Substitutions in a minibinder against a Bacillaceae AAA family ATPase

The target is an AAA family ATPase from Bacillaceae, possibly one domain of it.

Target sequence: MQNRNNSSIYIISGPYGVGKSTVSNALAQEIEEAALIEGDLIKLMFRGKIQPPREEMRAIIWKNILSLTRNFLENNINVIIDYVVYSELEWLDKHLSDLNVKIHYVVLRADDETIIRRLNQRGDDYLIEGSLYLLDKLENFLPNKNYLYDTTNKQPGEIIHDLISRFDQFCL

Starting binder sequence: SEIEVLFEILEELIQEAVKLAKTEEERRKVRQKFYHLADELEAAMEFEDDEEEFEVGIPIVQRAAQIYIEQKRQ

A model of the two together, with the target as the first chain:
């Protein structure tokens, strides 16, 4: 018997310069009904004269992502989350477990030369040092070990076809 | 802690840089740039122990200060 709720969650993590935005946008175009939630855009919603305390800001962003995700899934819309995941993965899995949906988790990585080239091409060279630092931390973070995907020297269409065929390997 | 001082400096730089921006488009770009640097500082807190997070954080705040100084001179 088929499950009536066949919507899925796709979490695309990784440092700047690995192709995260390109992959998440391309994935959204390949999935029939998909919403793309970009964490950076939620962060840009903070426009007040006073910012939330730093320790609260990431929690607020993730809680808003979770709320949007629940609403889309309740309406049978697949959800793609484009935002870097540090230690929140277990928390996310726990808080979505009641929905009985597949959660696919991909941590994009690329070699240093590819990241440097992509960031330079976009005029984002100020991010190079931090991106390479974060790459090292994310790809060596044990919980991420089985969810790494290498984008080195690959075109977006190539990446998406490969990922779609293998998403069951990235299921939490 | 010492890392909290770096966050305070970065948060002040963000607010001062936003005040210098003359259009909404410029403010959005300025916020995005500094929020990306703040994300790097938060990553240092997440992945480093207390002794090393400050050392990793100093270059991040230095880059932020350089960007602010360049913006102010324009």
């Amino acid at each position: 018997m088929q499950n009536r709720n066949n919507s899925s969650i796709y979490i695309i993590s990784g440092p700047y310069g690995v192709g995260k935005s390109t992959v998440s946008n391309a994935l959204a175009q390949e999935i029939e009904e998909a919403a793309l939630i970009e964490g950076d855009l939620i962060k840009l919603m903070f426009r007040g004269k006073i910012q939330p305390p730093r320790e609260e800001m990431r929690a607020i962003i993730w809680k808003n992502i979770l709320s949007l995700t629940r609403n889309f899934l309740e309406n049978n819309i697949n959800v793609i989350i484009d935002y870097v995941v540090y230690s929140e993965l277990e928390w996310l899995d726990k808080h979505l477990s009641d929905l009985n949906v597949k959660i696919h988790y991909v941590v994009l990585r690329a070699d240093d030369e590819t990241i440097i080239r992509r960031l330079n091409q976009r005029g984002d060279d100020y991010l190079i040092e931090g991106s390479l630092y974060l790459l090292d931390k994310l790809e060596n973070f044990l919980p991420n070990k089985n969810y790494l995907y290498d984008t080195t020297n690959k075109q977006p269409g190539e990446i998406i076809h490969d990922l779609i065929s293998r998403f069951d390997q990235f299921c939490l | 802690s010492e890392i909290e001082v770096l966050f305070e400096i970065l948060e002040e730089l963000i607010q001062e840089a936003v005040k210098l921006a003359k259009t909404e488009e410029e403010r959005r770009k300025v916020r995005q740039k500094f929020y990306h640097l703040a994300d790097e500082l938060e990553a240092a807190m997440e992945f480093e122990d207390d002794e090393e997070e400050f050392e990793v954080g100093i270059p991040i705040v230095q880059r932020a200060a350089q960007i602010y100084i360049e913006q102010k001179r324009q």

All structures and outcomes here are computed predictions, with no binding measurements behind them.

Problem: What follows from changing histidine 36 to glycine, glutamate 46 to aspartate and phenylalanine 47 to leucine in the binder's second helix?

Solution: The variant is expected to reduce affinity. It cannot be placed reliably, perhaps because it loses the rings that meet target Tyr16 and Leu127 (position 36) and Tyr86, Lys137, Leu138 and Phe141 (position 47).

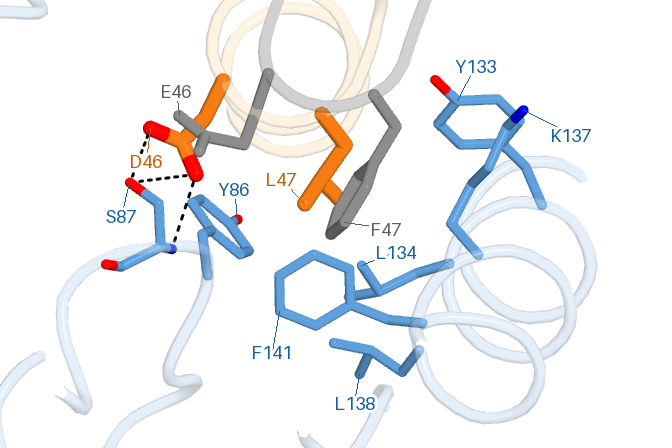
Phenylalanine 47 to leucine and glutamate 46 to aspartate (old gray, new orange), with target residues including Tyr86 and Phe141 in blue. These views use one predicted model apiece and draw its polar contacts as dashes; only those that persist from model to model count as bonds in the text.

Problem: What about histidine 36 to tryptophan, aspartate 39 to tyrosine and methionine 45 to glutamate, along the same helix?

Solution: Predicted affinity is about unchanged. Tyr39 gives up a salt bridge to target Lys43 and Trp36 a hydrogen bond to target Tyr126, while Glu45 pairs with target Arg54, possibly compensating. The starting design remains the parent sequence.

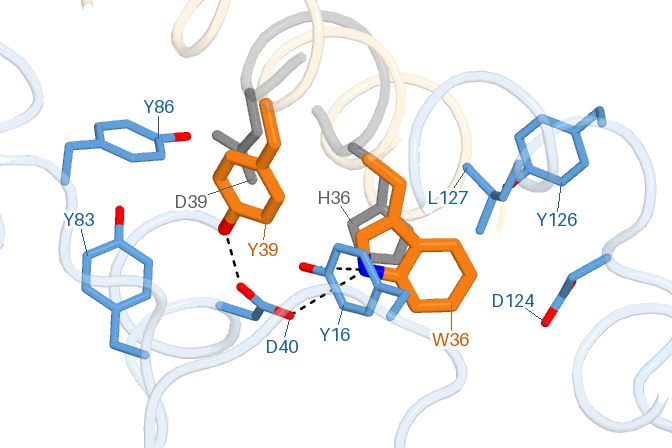
Aspartate 39 to tyrosine and histidine 36 to tryptophan, near target Tyr16 and Asp40.

Problem: How do glutamate 40 to arginine, phenylalanine 47 to lysine and, in the third helix, arginine 63 to serine fare?

Solution: They are expected to reduce affinity greatly, and no dependable binding arrangement emerges. Lysine probably suits the largely hydrophobic target patch around binder position 47 poorly, though its effect is not isolated.

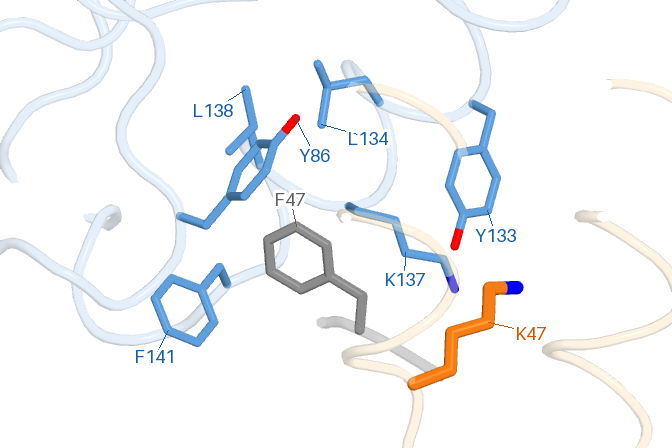
Phenylalanine 47 to lysine, overlaid on the parent's pose, near target Tyr86 and Leu138.

Problem: What happens with glutamate 46 to phenylalanine and alanine 64 to glycine?

Solution: This pair is expected to enhance affinity, and both enter the parent sequence. Glu46 touched target Tyr86 and hydrogen-bonded to Ser87; Phe46 lies against both and reaches target Phe141. Binder position 64 has no lasting contact either way, so aromatic packing is the likelier cause.

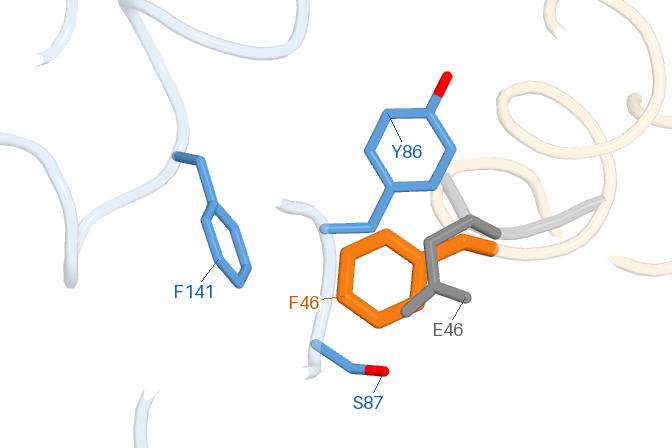
Glutamate 46 to phenylalanine, with target Tyr86, Ser87 and Phe141.

Problem: What comes of lysine 33 to arginine, tyrosine 35 to leucine and histidine 36 to phenylalanine, all in the second helix?

Solution: Little change in affinity is predicted. Arg33 still meets target Tyr126, and Phe36 target Tyr16 and Leu127. Leu35 loses target Lys43 and Arg54, but binder Glu42 gains a salt bridge to the latter.

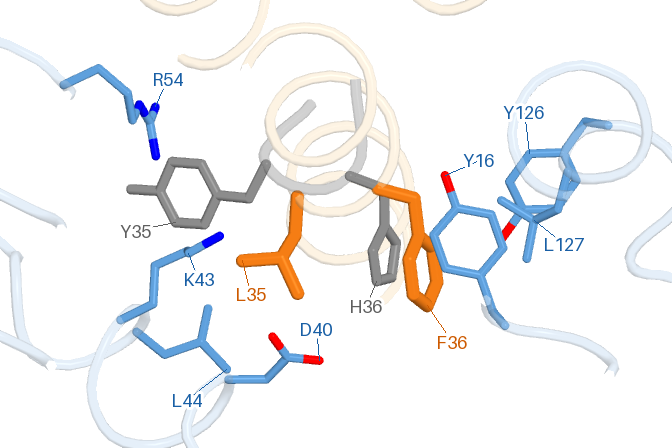
Histidine 36 to phenylalanine and tyrosine 35 to leucine, near target Tyr16 and Leu44.

Problem: What if glutamate 11 to aspartate, in the first helix, accompanies phenylalanine 46 to tyrosine?

Solution: Affinity is expected to hold roughly steady. Asp11 loses the salt bridge to target Arg54. Tyr46 exchanges target Ser87 and Phe141 for Arg58 but stays against Tyr86, suggesting that either ring can serve.

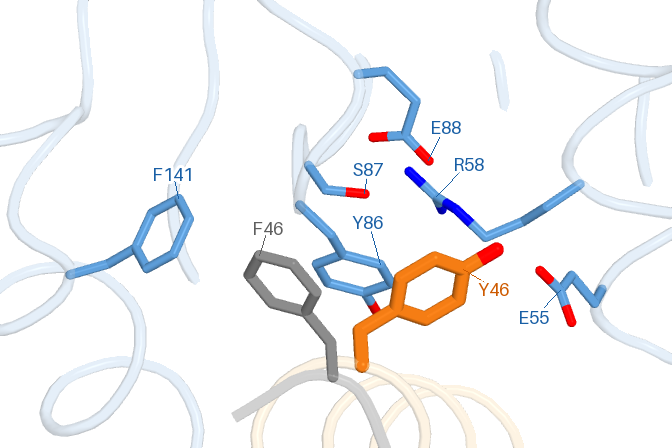
Phenylalanine 46 to tyrosine, with target Arg58 and Tyr86.

Problem: How does the binder respond to glutamate 4 to aspartate (first helix) and alanine 43 to lysine (second)?

Solution: A large reduction in affinity is expected, and the binder's placement becomes uncertain. Ala43 rests against target Tyr86, where a long, charged side chain may not fit.

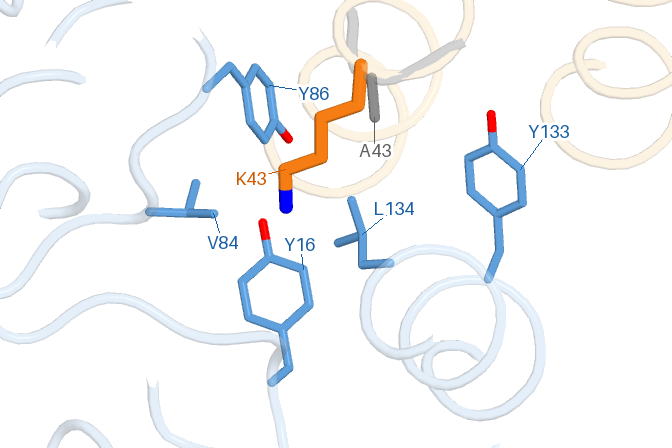
Alanine 43 to lysine, overlaid on the parent's pose, near target Tyr86 and Leu134.

Problem: What do lysine 33 to arginine and, in the third helix, valine 56 to lysine and isoleucine 67 to alanine do?

Solution: They are expected to reduce affinity sharply. Although Arg33 gains a salt bridge to target Asp124, binder positions 56 and 48 both stop packing against target Tyr133. Covering that ring may matter more than the added charge pair.

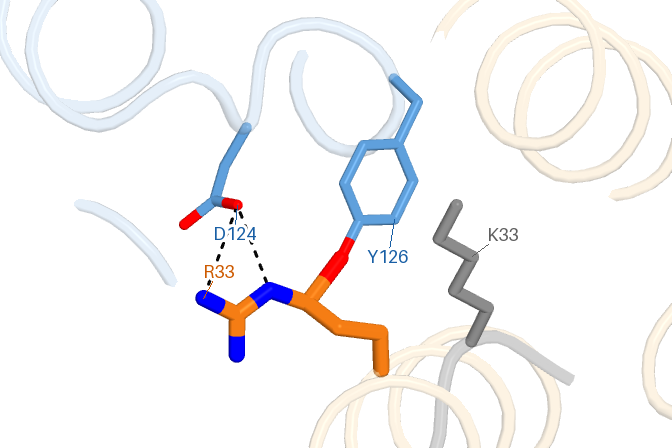
Lysine 33 to arginine, with target Asp124 and Tyr126.

Problem: What results from glutamate 42 to aspartate, phenylalanine 47 to methionine and arginine 63 to lysine?

Solution: Reduced affinity is predicted. Asp42 pairs with target Lys43 and Arg54, and Met47 keeps the ring's neighbours, though perhaps less snugly. Lys63 loses arginine's salt bridge to target Glu129 and its hydrogen bond to the target backbone.

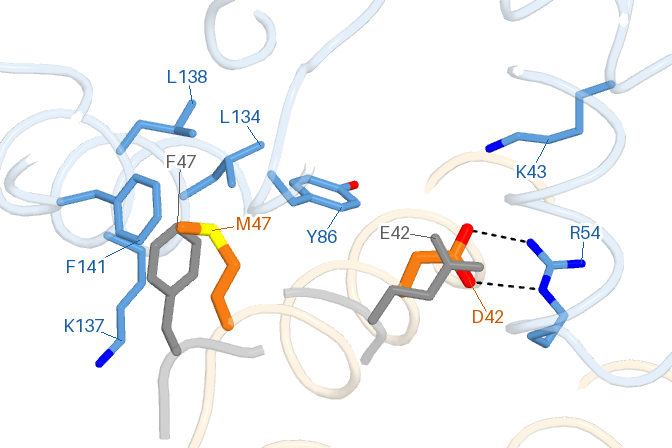
Phenylalanine 47 to methionine and glutamate 42 to aspartate, near target Lys43 and Tyr86.

Problem: How does a variant with phenylalanine 47 to leucine, glutamate 48 to arginine and arginine 63 to histidine compare?

Solution: It is expected to reduce affinity markedly. Leu47 no longer reaches target Leu138 or Phe141. Reversing the charge at loop position 48 removes a salt bridge to target Lys137 and a hydrogen bond to Tyr133, while His63 loses target Glu129.

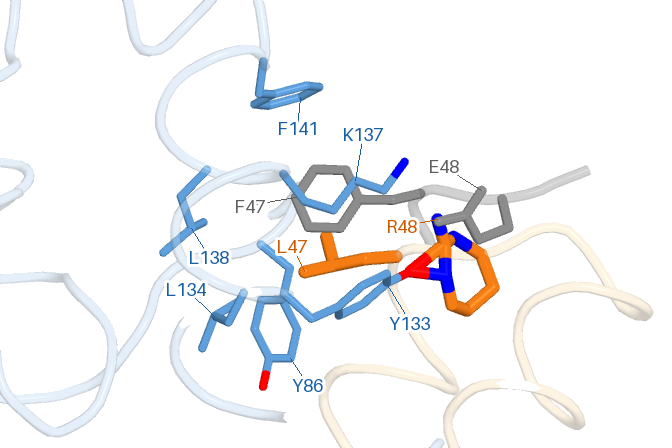
Phenylalanine 47 to leucine and glutamate 48 to arginine, near target Tyr133 and Lys137.

Problem: And lysine 33 to glutamate, with phenylalanine 47 to leucine and arginine 63 to histidine?

Solution: Predicted affinity falls steeply. The modelled complex is too uncertain to interpret, but suspicion falls on the two substitutions shared with the preceding variant.

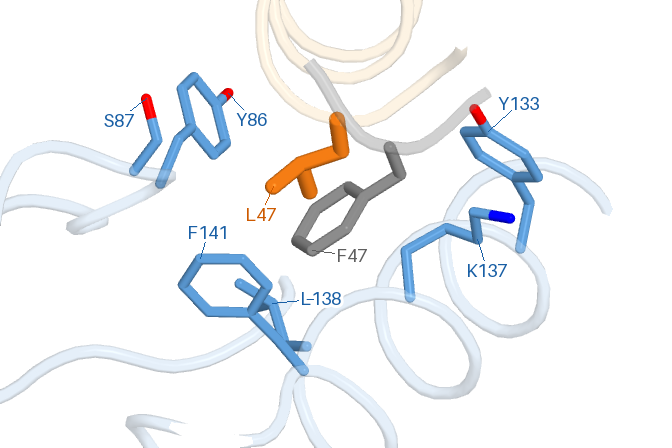
Phenylalanine 47 to leucine, with target Tyr86, Leu138 and Phe141.

Problem: What is the effect of glutamate 11 to aspartate, phenylalanine 46 to leucine and isoleucine 67 to arginine?

Solution: Together they are expected to reduce affinity greatly. The binder shifts, with Arg67 pairing with target Asp125, Asp11 leaving target Arg54, and Leu46 losing target Ser87 and Phe141. Either the missing ring or the shift could be responsible.

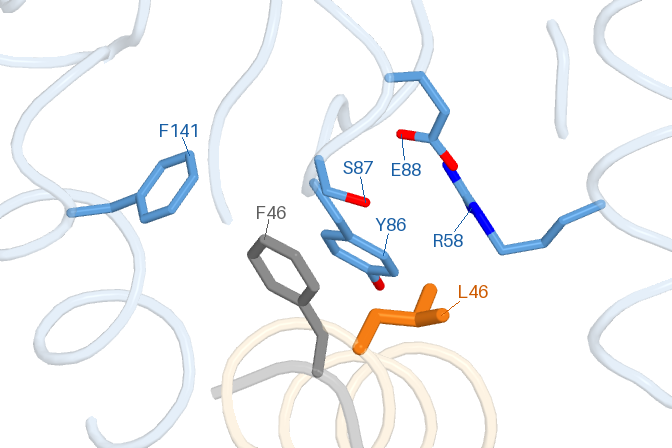
Phenylalanine 46 to leucine, with target Arg58, Tyr86 and Phe141.

Problem: Where do phenylalanine 7 to tyrosine, histidine 36 to isoleucine and aspartate 39 to asparagine lead?

Solution: The set is expected to reduce affinity. Ile36 keeps histidine's packing partners, and Asn39 holds target Lys43 by a hydrogen bond instead of a salt bridge. Tyr7 stays against target Arg54, which loses binder Glu11 and Tyr35, a possible cost.

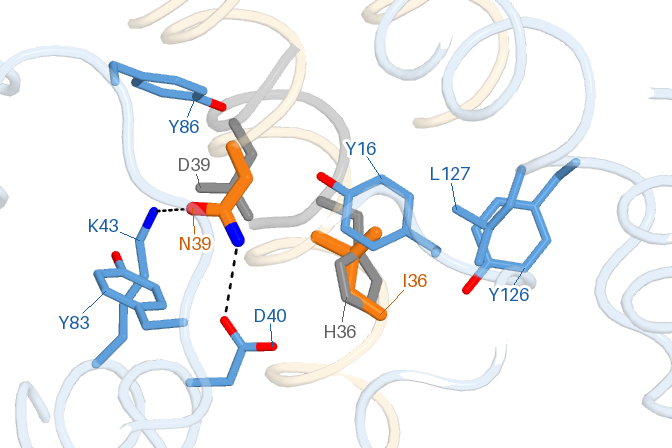
Aspartate 39 to asparagine and histidine 36 to isoleucine, near target Tyr16 and Lys43.

Problem: How do phenylalanine 47 to tyrosine and arginine 63 to glutamate perform?

Solution: Expected affinity drops. Tyr47 loses target Tyr86 and Leu138, suggesting that the patch accommodates a hydroxyl poorly. Glu63 also cannot replace arginine's salt bridge to the acidic target Glu129.

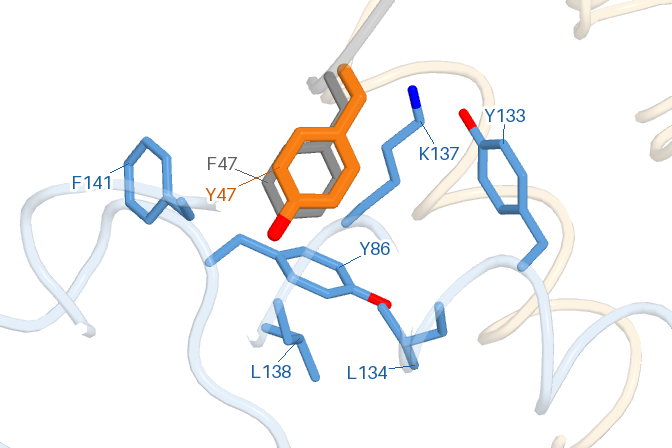
Phenylalanine 47 to tyrosine, with target Tyr86, Lys137 and Leu138.

Problem: What about glutamate 11 to aspartate with histidine 36 to isoleucine?

Solution: The pair is expected to reduce affinity. Asp11 keeps its bridge to target Arg54, and Ile36 still meets target Tyr16 and Leu127. Beyond binder Tyr35 parting from target Arg54, the contacts offer little explanation.

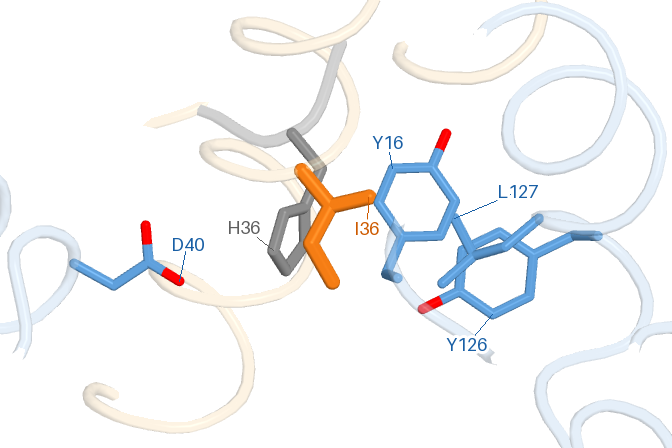
Histidine 36 to isoleucine, with target Tyr16 and Leu127.

Problem: What follows from tyrosine 35 to valine, histidine 36 to isoleucine and aspartate 39 to asparagine?

Solution: Enhanced affinity is expected, and all three join the parent sequence. Val35 fits against target Asp40, Lys43 and Leu44. Asn39 removes a negative charge beside target Asp40 and hydrogen-bonds to it, Tyr16 and Lys43. Ile36 and Asn39 fared worse alongside Tyr7 and Tyr35, so their value seems to depend on context.

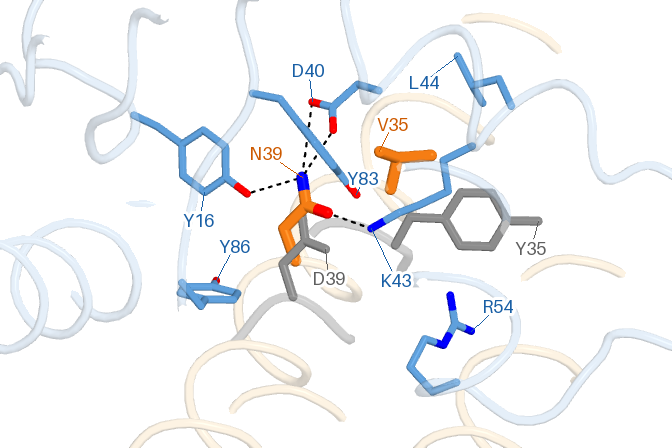
Aspartate 39 to asparagine and tyrosine 35 to valine, near target Asp40 and Lys43.

Problem: What happens with glutamate 4 to lysine and, in the second helix, alanine 38 to aspartate and glutamate 40 to tryptophan?

Solution: These substitutions are expected to enhance affinity and are carried forward. Lys4 pairs with target Glu55, and Asp38 bridges target Lys43 and Arg54, where alanine made little contact. Trp40 spreads over target Glu129, Gly130 and Tyr133, whereas glutamate met only Gly130. Matched charges and broader packing may both contribute.

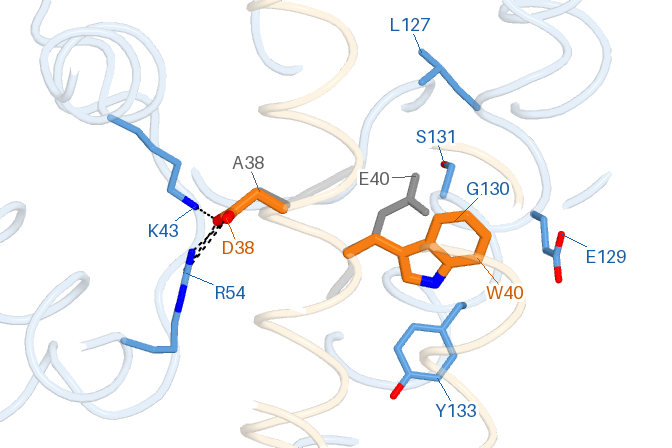
Glutamate 40 to tryptophan and alanine 38 to aspartate, near target Lys43, Arg54 and Tyr133.

Problem: How do alanine 44 to serine and phenylalanine 46 to histidine fare?

Solution: They are expected to reduce affinity. Ser44, like alanine, only grazes target Tyr133. His46 keeps target Tyr86 but loses Ser87 and Phe141, so a smaller, more polar ring appears less suitable.

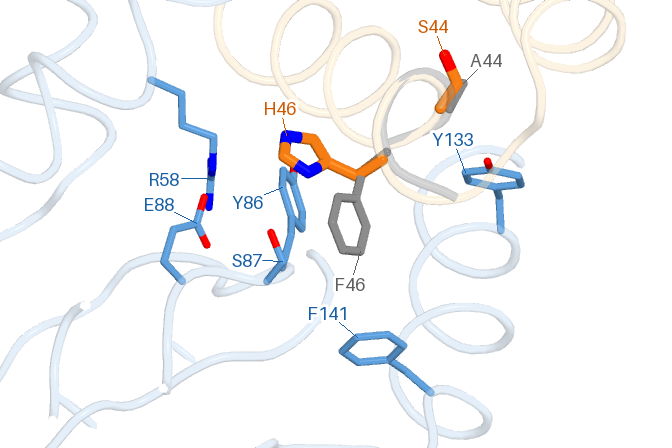
Phenylalanine 46 to histidine and alanine 44 to serine, near target Tyr86 and Tyr133.

The best design, far ahead of the start in predicted affinity, carries Lys4, Val35, Ile36, Asp38, Asn39, Trp40, Phe46 and Gly64.

Final binder sequence: SEIKVLFEILEELIQEAVKLAKTEEERRKVRQKFVILDNWLEAAMFFEDDEEEFEVGIPIVQRGAQIYIEQKRQ

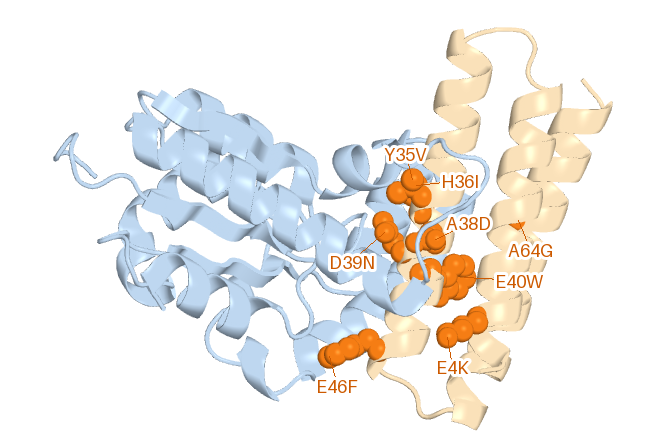
The final complex, with the target pale blue, the binder pale orange and side chains that differ from the start as orange spheres.

The predictions favor an interface carried by the binder's second helix, with phenylalanine at 47 and phenylalanine or tyrosine at 46 on the patch around target Tyr86. They also favor covering target Tyr133 with binder Trp40, Glu48 and Val56. Binder Val35, Ile36 and neutral Asn39 are favored as a group near target Tyr16 and Asp40. Acidic side chains at 11, 38 and 42 complement target Lys43, Arg54 and Arg58, as lysine at 4 does target Glu55.

The predictions disfavor variants that replace binder Phe47 or Arg63, put leucine or histidine at 46, or bring positive charge to 43, 48 or 56. Every substitution came with others, so each of these preferences is an inference.